The target is a head-tail adaptor protein, or possibly one domain of it: MSFWSTDFMNDRRKQWLNALVKFQYLVNGTWYDATINTKRVIGNKVEIIVSFPRTSSGSQTIKAVRIIDVTGKQAGYQATEIVRAANQGVLTKFEFPIYEKEDET

The starting binder is a nanobody, numbered sequentially along its chain: QVKLEESGGGLVQAGGSLRLSCAASGSISGIYEMGWFRQAPGKEREFVADIWWADGNTYYADSVKGRFTIYRDNYKNTVYLQMNSLKPEDTAVYYCNANDLYSDGAYWGQGTQVTVSS

All structures and binding effects described here are inferred by computation, not observed.

The first candidate makes the edits A54L and L101Y. The binder's Ala54, in CDR2, grazes target Thr35, and its Leu101, in CDR3, rests against target Asn37. The predicted effect is strongly negative, and no reliable pose emerges. Both side chains grow, so crowding is possible. The starting design remains the template, the best design so far and the basis for further edits.

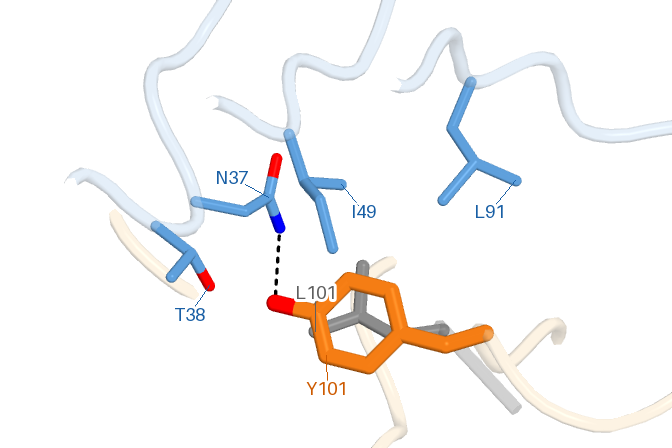
L101Y near target Asn37 and Leu91, with the old side chain gray, the new orange and target residues blue. Throughout, dashed lines are the polar contacts of just the one model drawn; the text follows the consensus of the predictions, so the two can differ.

D50N and D100E alter the binder's Asp50 (CDR2), which forms a salt bridge with target Arg54, and Asp100 (CDR3), which brushes target Leu91. The candidate ranks far worse and cannot be placed with confidence. Asparagine keeps aspartate's shape without its charge, so the lost ion pair is a plausible cause.

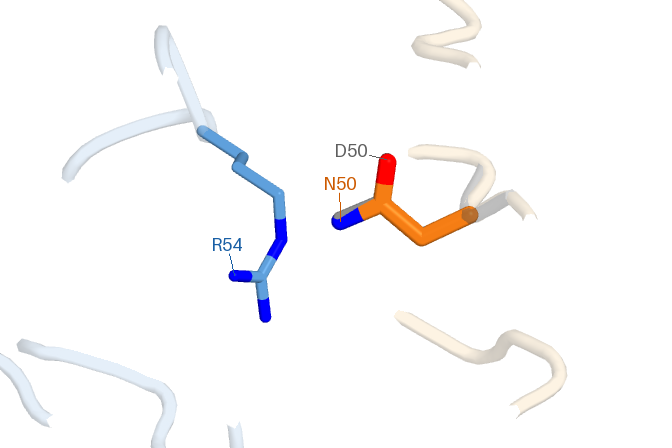
D50N beside target Arg54, overlaid on the template's pose.

Next, D100Y and L101F put aromatic rings into CDR3, where the template lightly touches target Leu91 and packs against target Asn37. This is expected to hurt badly. The binding geometry becomes uncertain, perhaps because two adjacent rings are hard to accommodate.

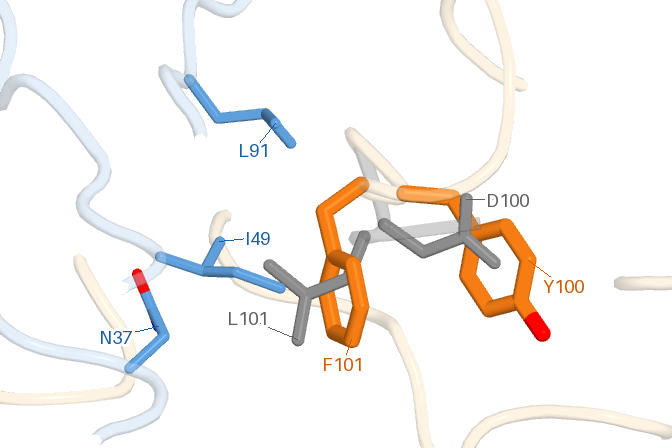
L101F and D100Y near target Asn37, Ile49 and Leu91, overlaid on the template's pose.

D50W and W52F change two CDR2 residues. Asp50 pairs with target Arg54, while Trp52 hydrogen-bonds to target Thr35 and covers Ser51, Phe52 and Pro53. The candidate comes out far behind in the prediction, without a dependable pose. Losing the acid while adding bulk beside the arginine may be responsible.

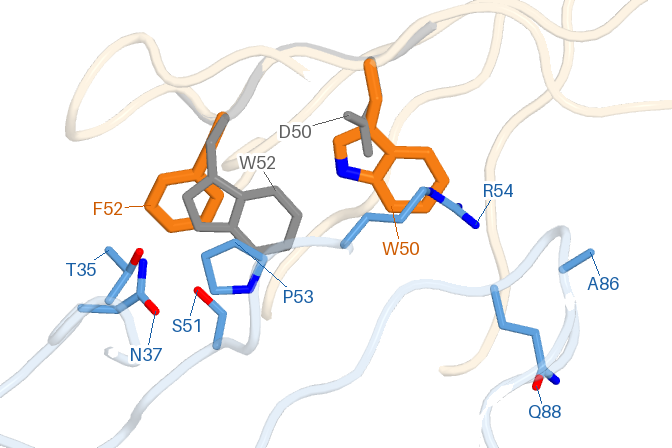
W52F and D50W near target Thr35, Pro53 and Arg54, overlaid on the template's pose.

N99I, D100Y and A106P all lie in CDR3. The original residues respectively pack against target Gly89, graze Leu91 and graze Asn87. By the score the result is far inferior, with no settled placement. The loop may be reshaped, but no single edit can be blamed.

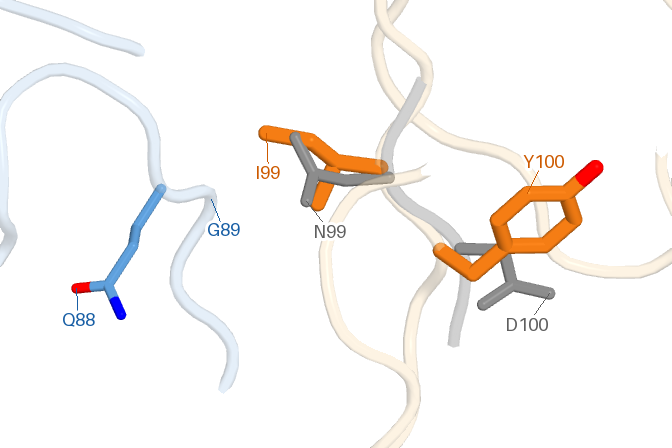
N99I and D100Y near target Gln88 and Gly89, overlaid on the template's pose.

W52Q and Y59F follow. The binder's Trp52 spans target Thr35 and Ser51 to Pro53, while Tyr59, also in CDR2, lies along target Arg54 to Ser57 and hydrogen-bonds to the Thr55 backbone. The predicted effect is positive, and this candidate becomes the template. Gln52 hydrogen-bonds to target Ser51 and packs against Pro53, and Phe59 keeps the contacts from Arg54 to Ser56. The binder's Asp55 gains a hydrogen bond to target Thr35. A slimmer, polar residue at 52 may suit these hydroxyl-bearing strands, though the two edits are not separated.

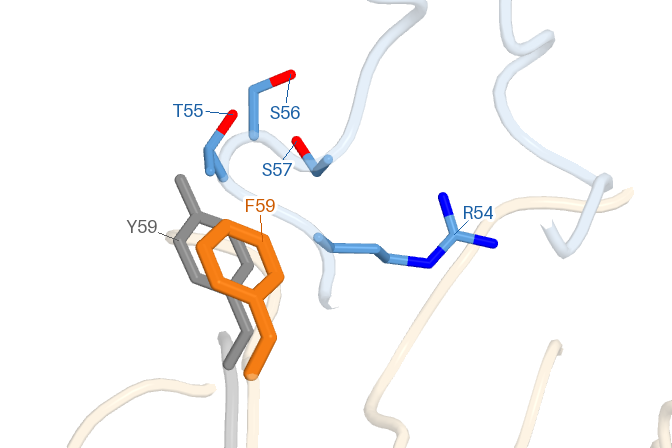
Y59F beside target Arg54, Thr55, Ser56 and Ser57.

E33A and F59Q replace Glu33 in CDR1, which skims target Phe52, Arg84 and Gly89, and the ring lying on target Arg54 to Ser56. The candidate ranks much worse and lacks a credible pose. Losing an acid near arginine or losing the ring's broad surface could explain this.

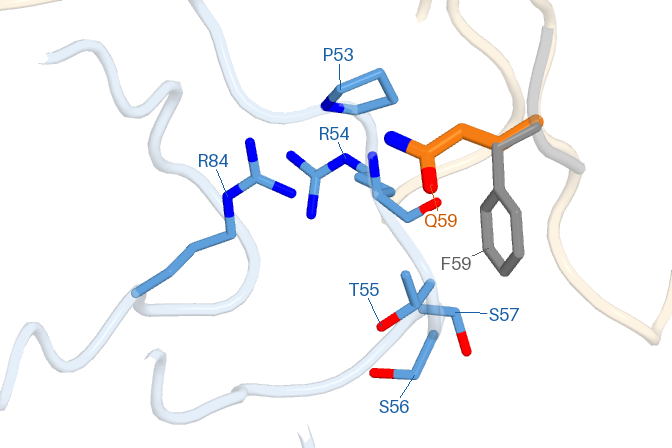
F59Q near target Pro53 to Ser57, overlaid on the template's pose.

Another candidate combines Y32H, F59Y and D100G. Tyr32 in CDR1 packs against target Ser51 and Leu91, Phe59 lines the target's Arg54 loop, and Asp100 just reaches target Leu91. The combination is expected to hurt greatly, and its placement is unresolved. Histidine may cover the leucine less well, and glycine may loosen CDR3.

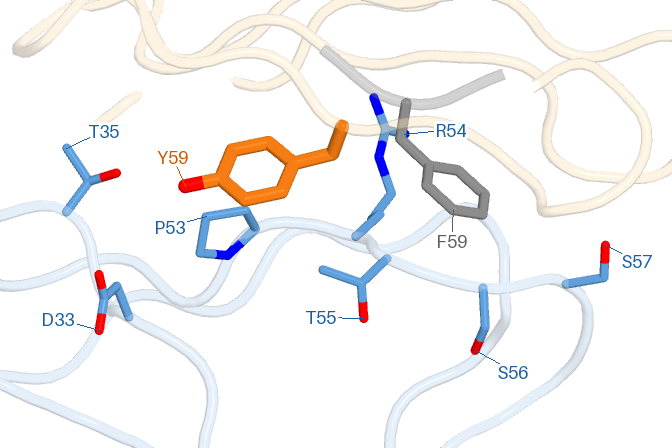
F59Y near target Pro53 to Ser57.

F59Y is then paired with D104S. Phe59 contacts target Arg54 to Ser56, whereas Asp104 in CDR3 has no lasting target contact. The pair falls far behind in the prediction and yields no trustworthy pose. The contacts do not explain why.

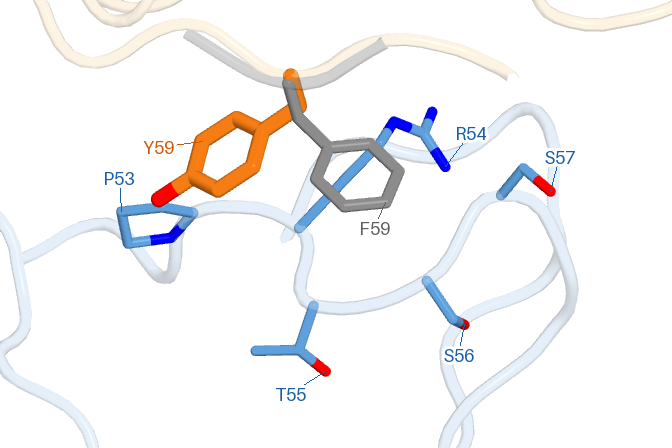
F59Y near target Pro53 to Ser57, overlaid on the template's pose.

E33K and N99D change charges where the binder's Glu33 skims target Phe52, Arg84 and Gly89, and its Asn99 brushes Gly89. The predicted effect is sharply negative, with no convincing placement. Lysine near the target's arginines may be repelled.

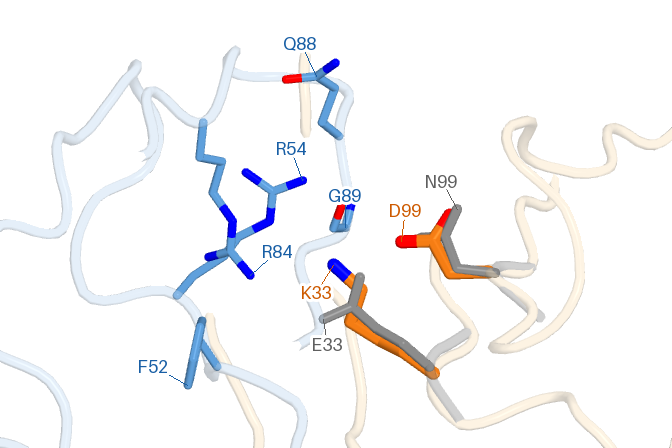
E33K and N99D near target Arg54, Arg84 and Gly89, overlaid on the template's pose.

Y32T and N99H replace the ring on target Ser51 and Leu91 and the amide grazing target Gly89. This candidate is far inferior by the score. Thr32 packs against target Asn37 and Leu91, and His99 against Gly89, but the pose shifts. The binder's Asp50 and Phe59 both lose target Arg54, and that broken salt bridge probably outweighs the new contacts.

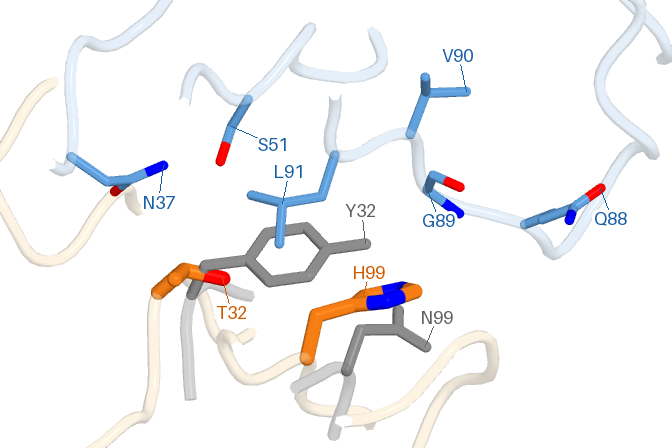
Y32T and N99H near target Asn37, Ser51, Gly89 and Leu91.

D100Y and L101A enlarge the residue brushing target Leu91 and shorten the one against target Asn37. The candidate ranks far worse, with no reliable pose. Both larger and smaller replacements for the binder's Leu101 have now fared poorly, hinting at a size preference, although each came with another edit.

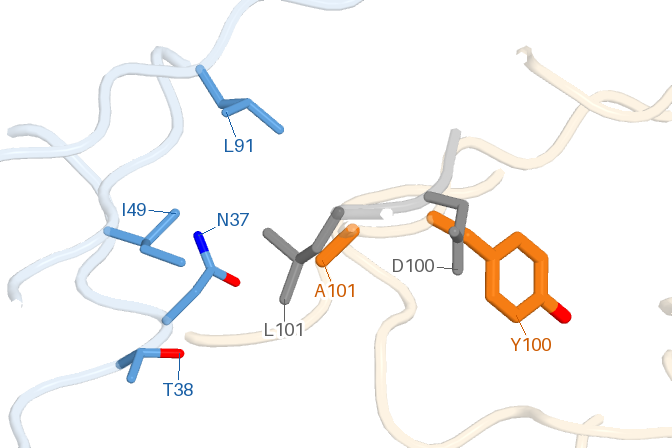
L101A and D100Y near target Asn37 and Leu91, overlaid on the template's pose.

Y32F, E33R and D55V affect the binder's ring on target Ser51 and Leu91, its acid near target Arg84, and its CDR2 hydrogen bond to target Thr35. They are expected to hurt severely, and the geometry is left uncertain. Arginine could repel the target's positive charges, and valine's side chain cannot hydrogen-bond.

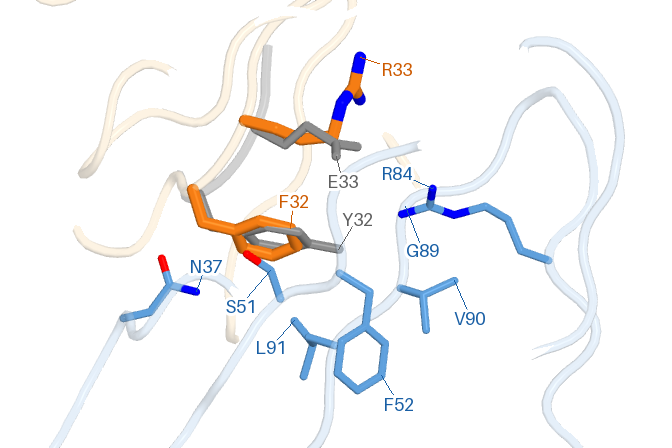
Y32F and E33R near target Ser51, Arg84 and Leu91, overlaid on the template's pose.

D50E, Q52G and A54R all fall in CDR2. Asp50 pairs with target Arg54, Gln52 contacts target Ser51 and Pro53, and Ala54 grazes target Thr35 to Asn37. The candidate comes out behind in the prediction. Glu50 keeps the salt bridge and adds a hydrogen bond to the target's Arg54 backbone, while the binder's new Arg54 hydrogen-bonds to target Asn37. Gly52, however, holds no contact, a loss that may exceed those gains.

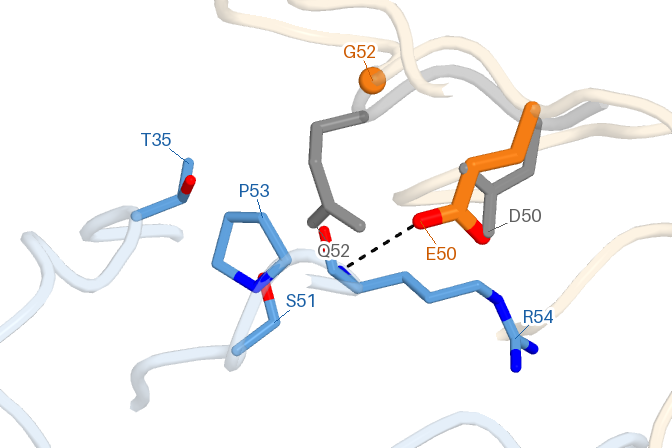
D50E and Q52G near target Ser51, Pro53 and Arg54.

W53L, N57K and A106P come next. The binder's Asn57 in CDR2 rests on target Pro53, while Trp53 (CDR2) and Ala106 (CDR3) have no persistent target contact. The candidate is superior by the score and becomes the template. Lys57 still rests on Pro53, and the other two remain out of contact. An effect on loop shape is conceivable, but the contacts offer no explanation.

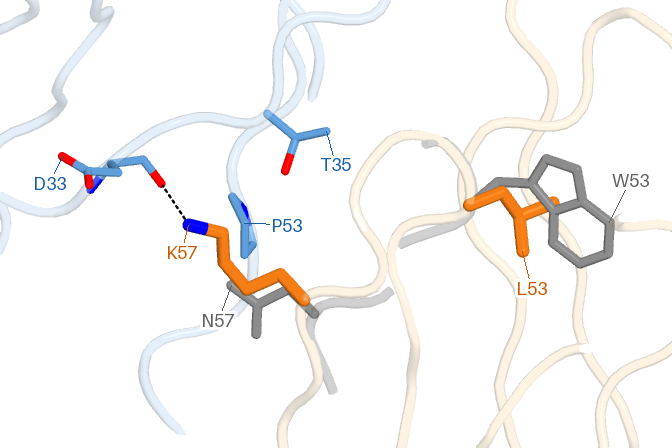
N57K and W53L near target Asp33, Thr35 and Pro53.

F59Y and D100S alter the ring on target Arg54 to Ser56 and a CDR3 residue now clear of the target. The edits are expected to help, and both enter the template. Tyr59 packs against target Pro53 and Thr55, the binder's Lys57 leaves Pro53, and Ser100 makes no steady contact. The binder's Glu33 trades a salt bridge with target Arg84 for one with Arg54, and framework Phe47 gains target Thr55. A second acid on Arg54 may account for the gain. F59Y also appeared in two poor candidates, so its value seems to depend on context.

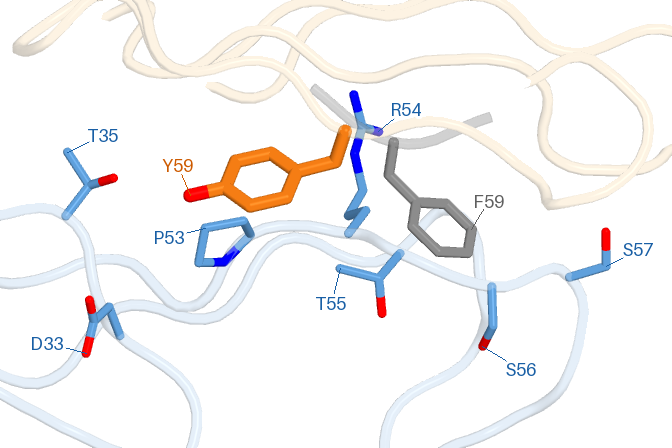
F59Y near target Pro53, Arg54 and Thr55.

D50E, Y59V and N99S change the binder's acid on target Arg54, its ring on target Pro53 and Thr55, and Asn99, which now hydrogen-bonds to the target's Asn87 backbone and packs against Gly89. The predicted effect is heavily negative. Glu50 retains the salt bridge, but Val59 packs only against Arg54, and Ser99 merely grazes Gly89. Despite a few gains elsewhere, the binder's Glu33 stops packing against Arg54, and its Phe47 loses target Thr55 and Ser56. Thinner coverage of this target loop is a likely cost.

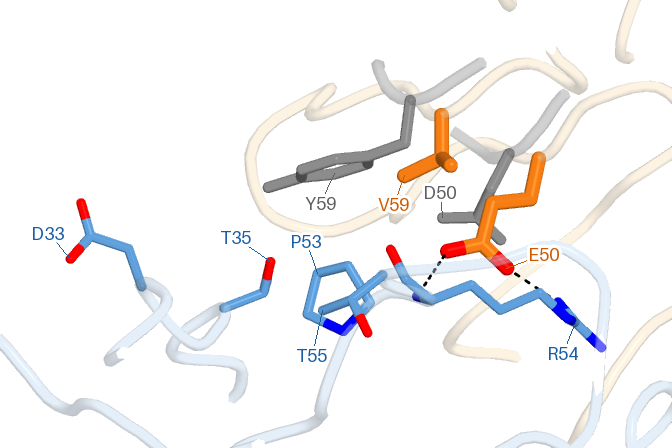
Y59V and D50E near target Pro53, Arg54 and Thr55.

D50F and A54T replace the binder's Asp50, paired with target Arg54, and its Ala54, now against target Asn37. The candidate ranks far worse and has no dependable pose. As in the other candidates lacking an acid at 50, the missing salt bridge is a likely cause.

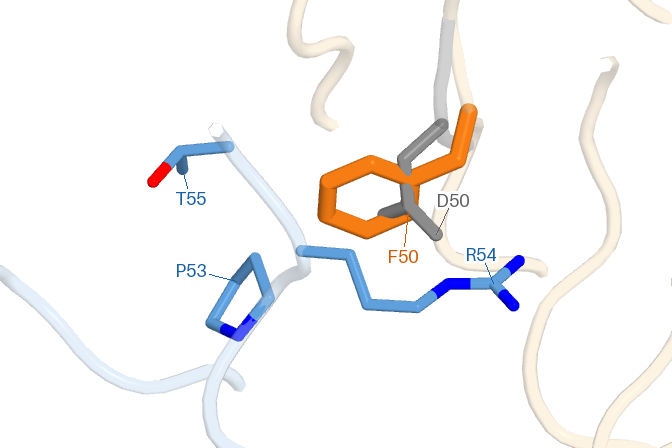
D50F near target Pro53, Arg54 and Thr55, overlaid on the template's pose.

The best design carries W52Q, W53L, N57K, D100S and A106P, with position 59 back to tyrosine. It ranks far better than the start, and its predicted interface is confident: QVKLEESGGGLVQAGGSLRLSCAASGSISGIYEMGWFRQAPGKEREFVADIQLADGKTYYADSVKGRFTIYRDNYKNTVYLQMNSLKPEDTAVYYCNANSLYSDGPYWGQGTQVTVSS

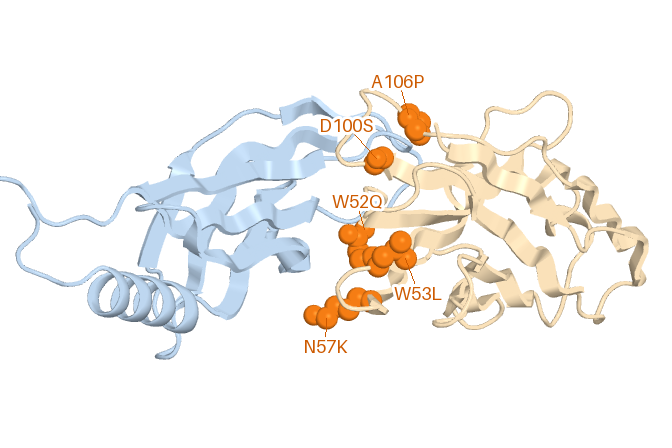
The final complex, with the target pale blue, the binder pale orange and side chains that differ from the start as orange spheres.

Above all, the predictions favor a binder that surrounds target Arg54. The binder's Asp50 and Glu33 form salt bridges with it, Asn97 adds a hydrogen bond, and framework Phe37 and Phe47 pack against it. An aromatic residue at binder position 59 covers the neighboring target loop.

Along the target's strands, the favored partners are polar Gln52 for Ser51, Asp55 for Thr35, small Ala54 for Asn37, and Tyr32 and Leu101 for hydrophobic Leu91. The binder's Asn99 and Trp108 hold the target loop containing Asn87.

The predictions disfavor losing the acid at binder position 50 or 33, and even glutamate at 50 appears only in inferior candidates. They also argue against removing the ring at 59, stripping the side chain from 52, or putting aromatic rings at 100 and 101. Because every candidate combines edits, these preferences remain inferences about individual positions.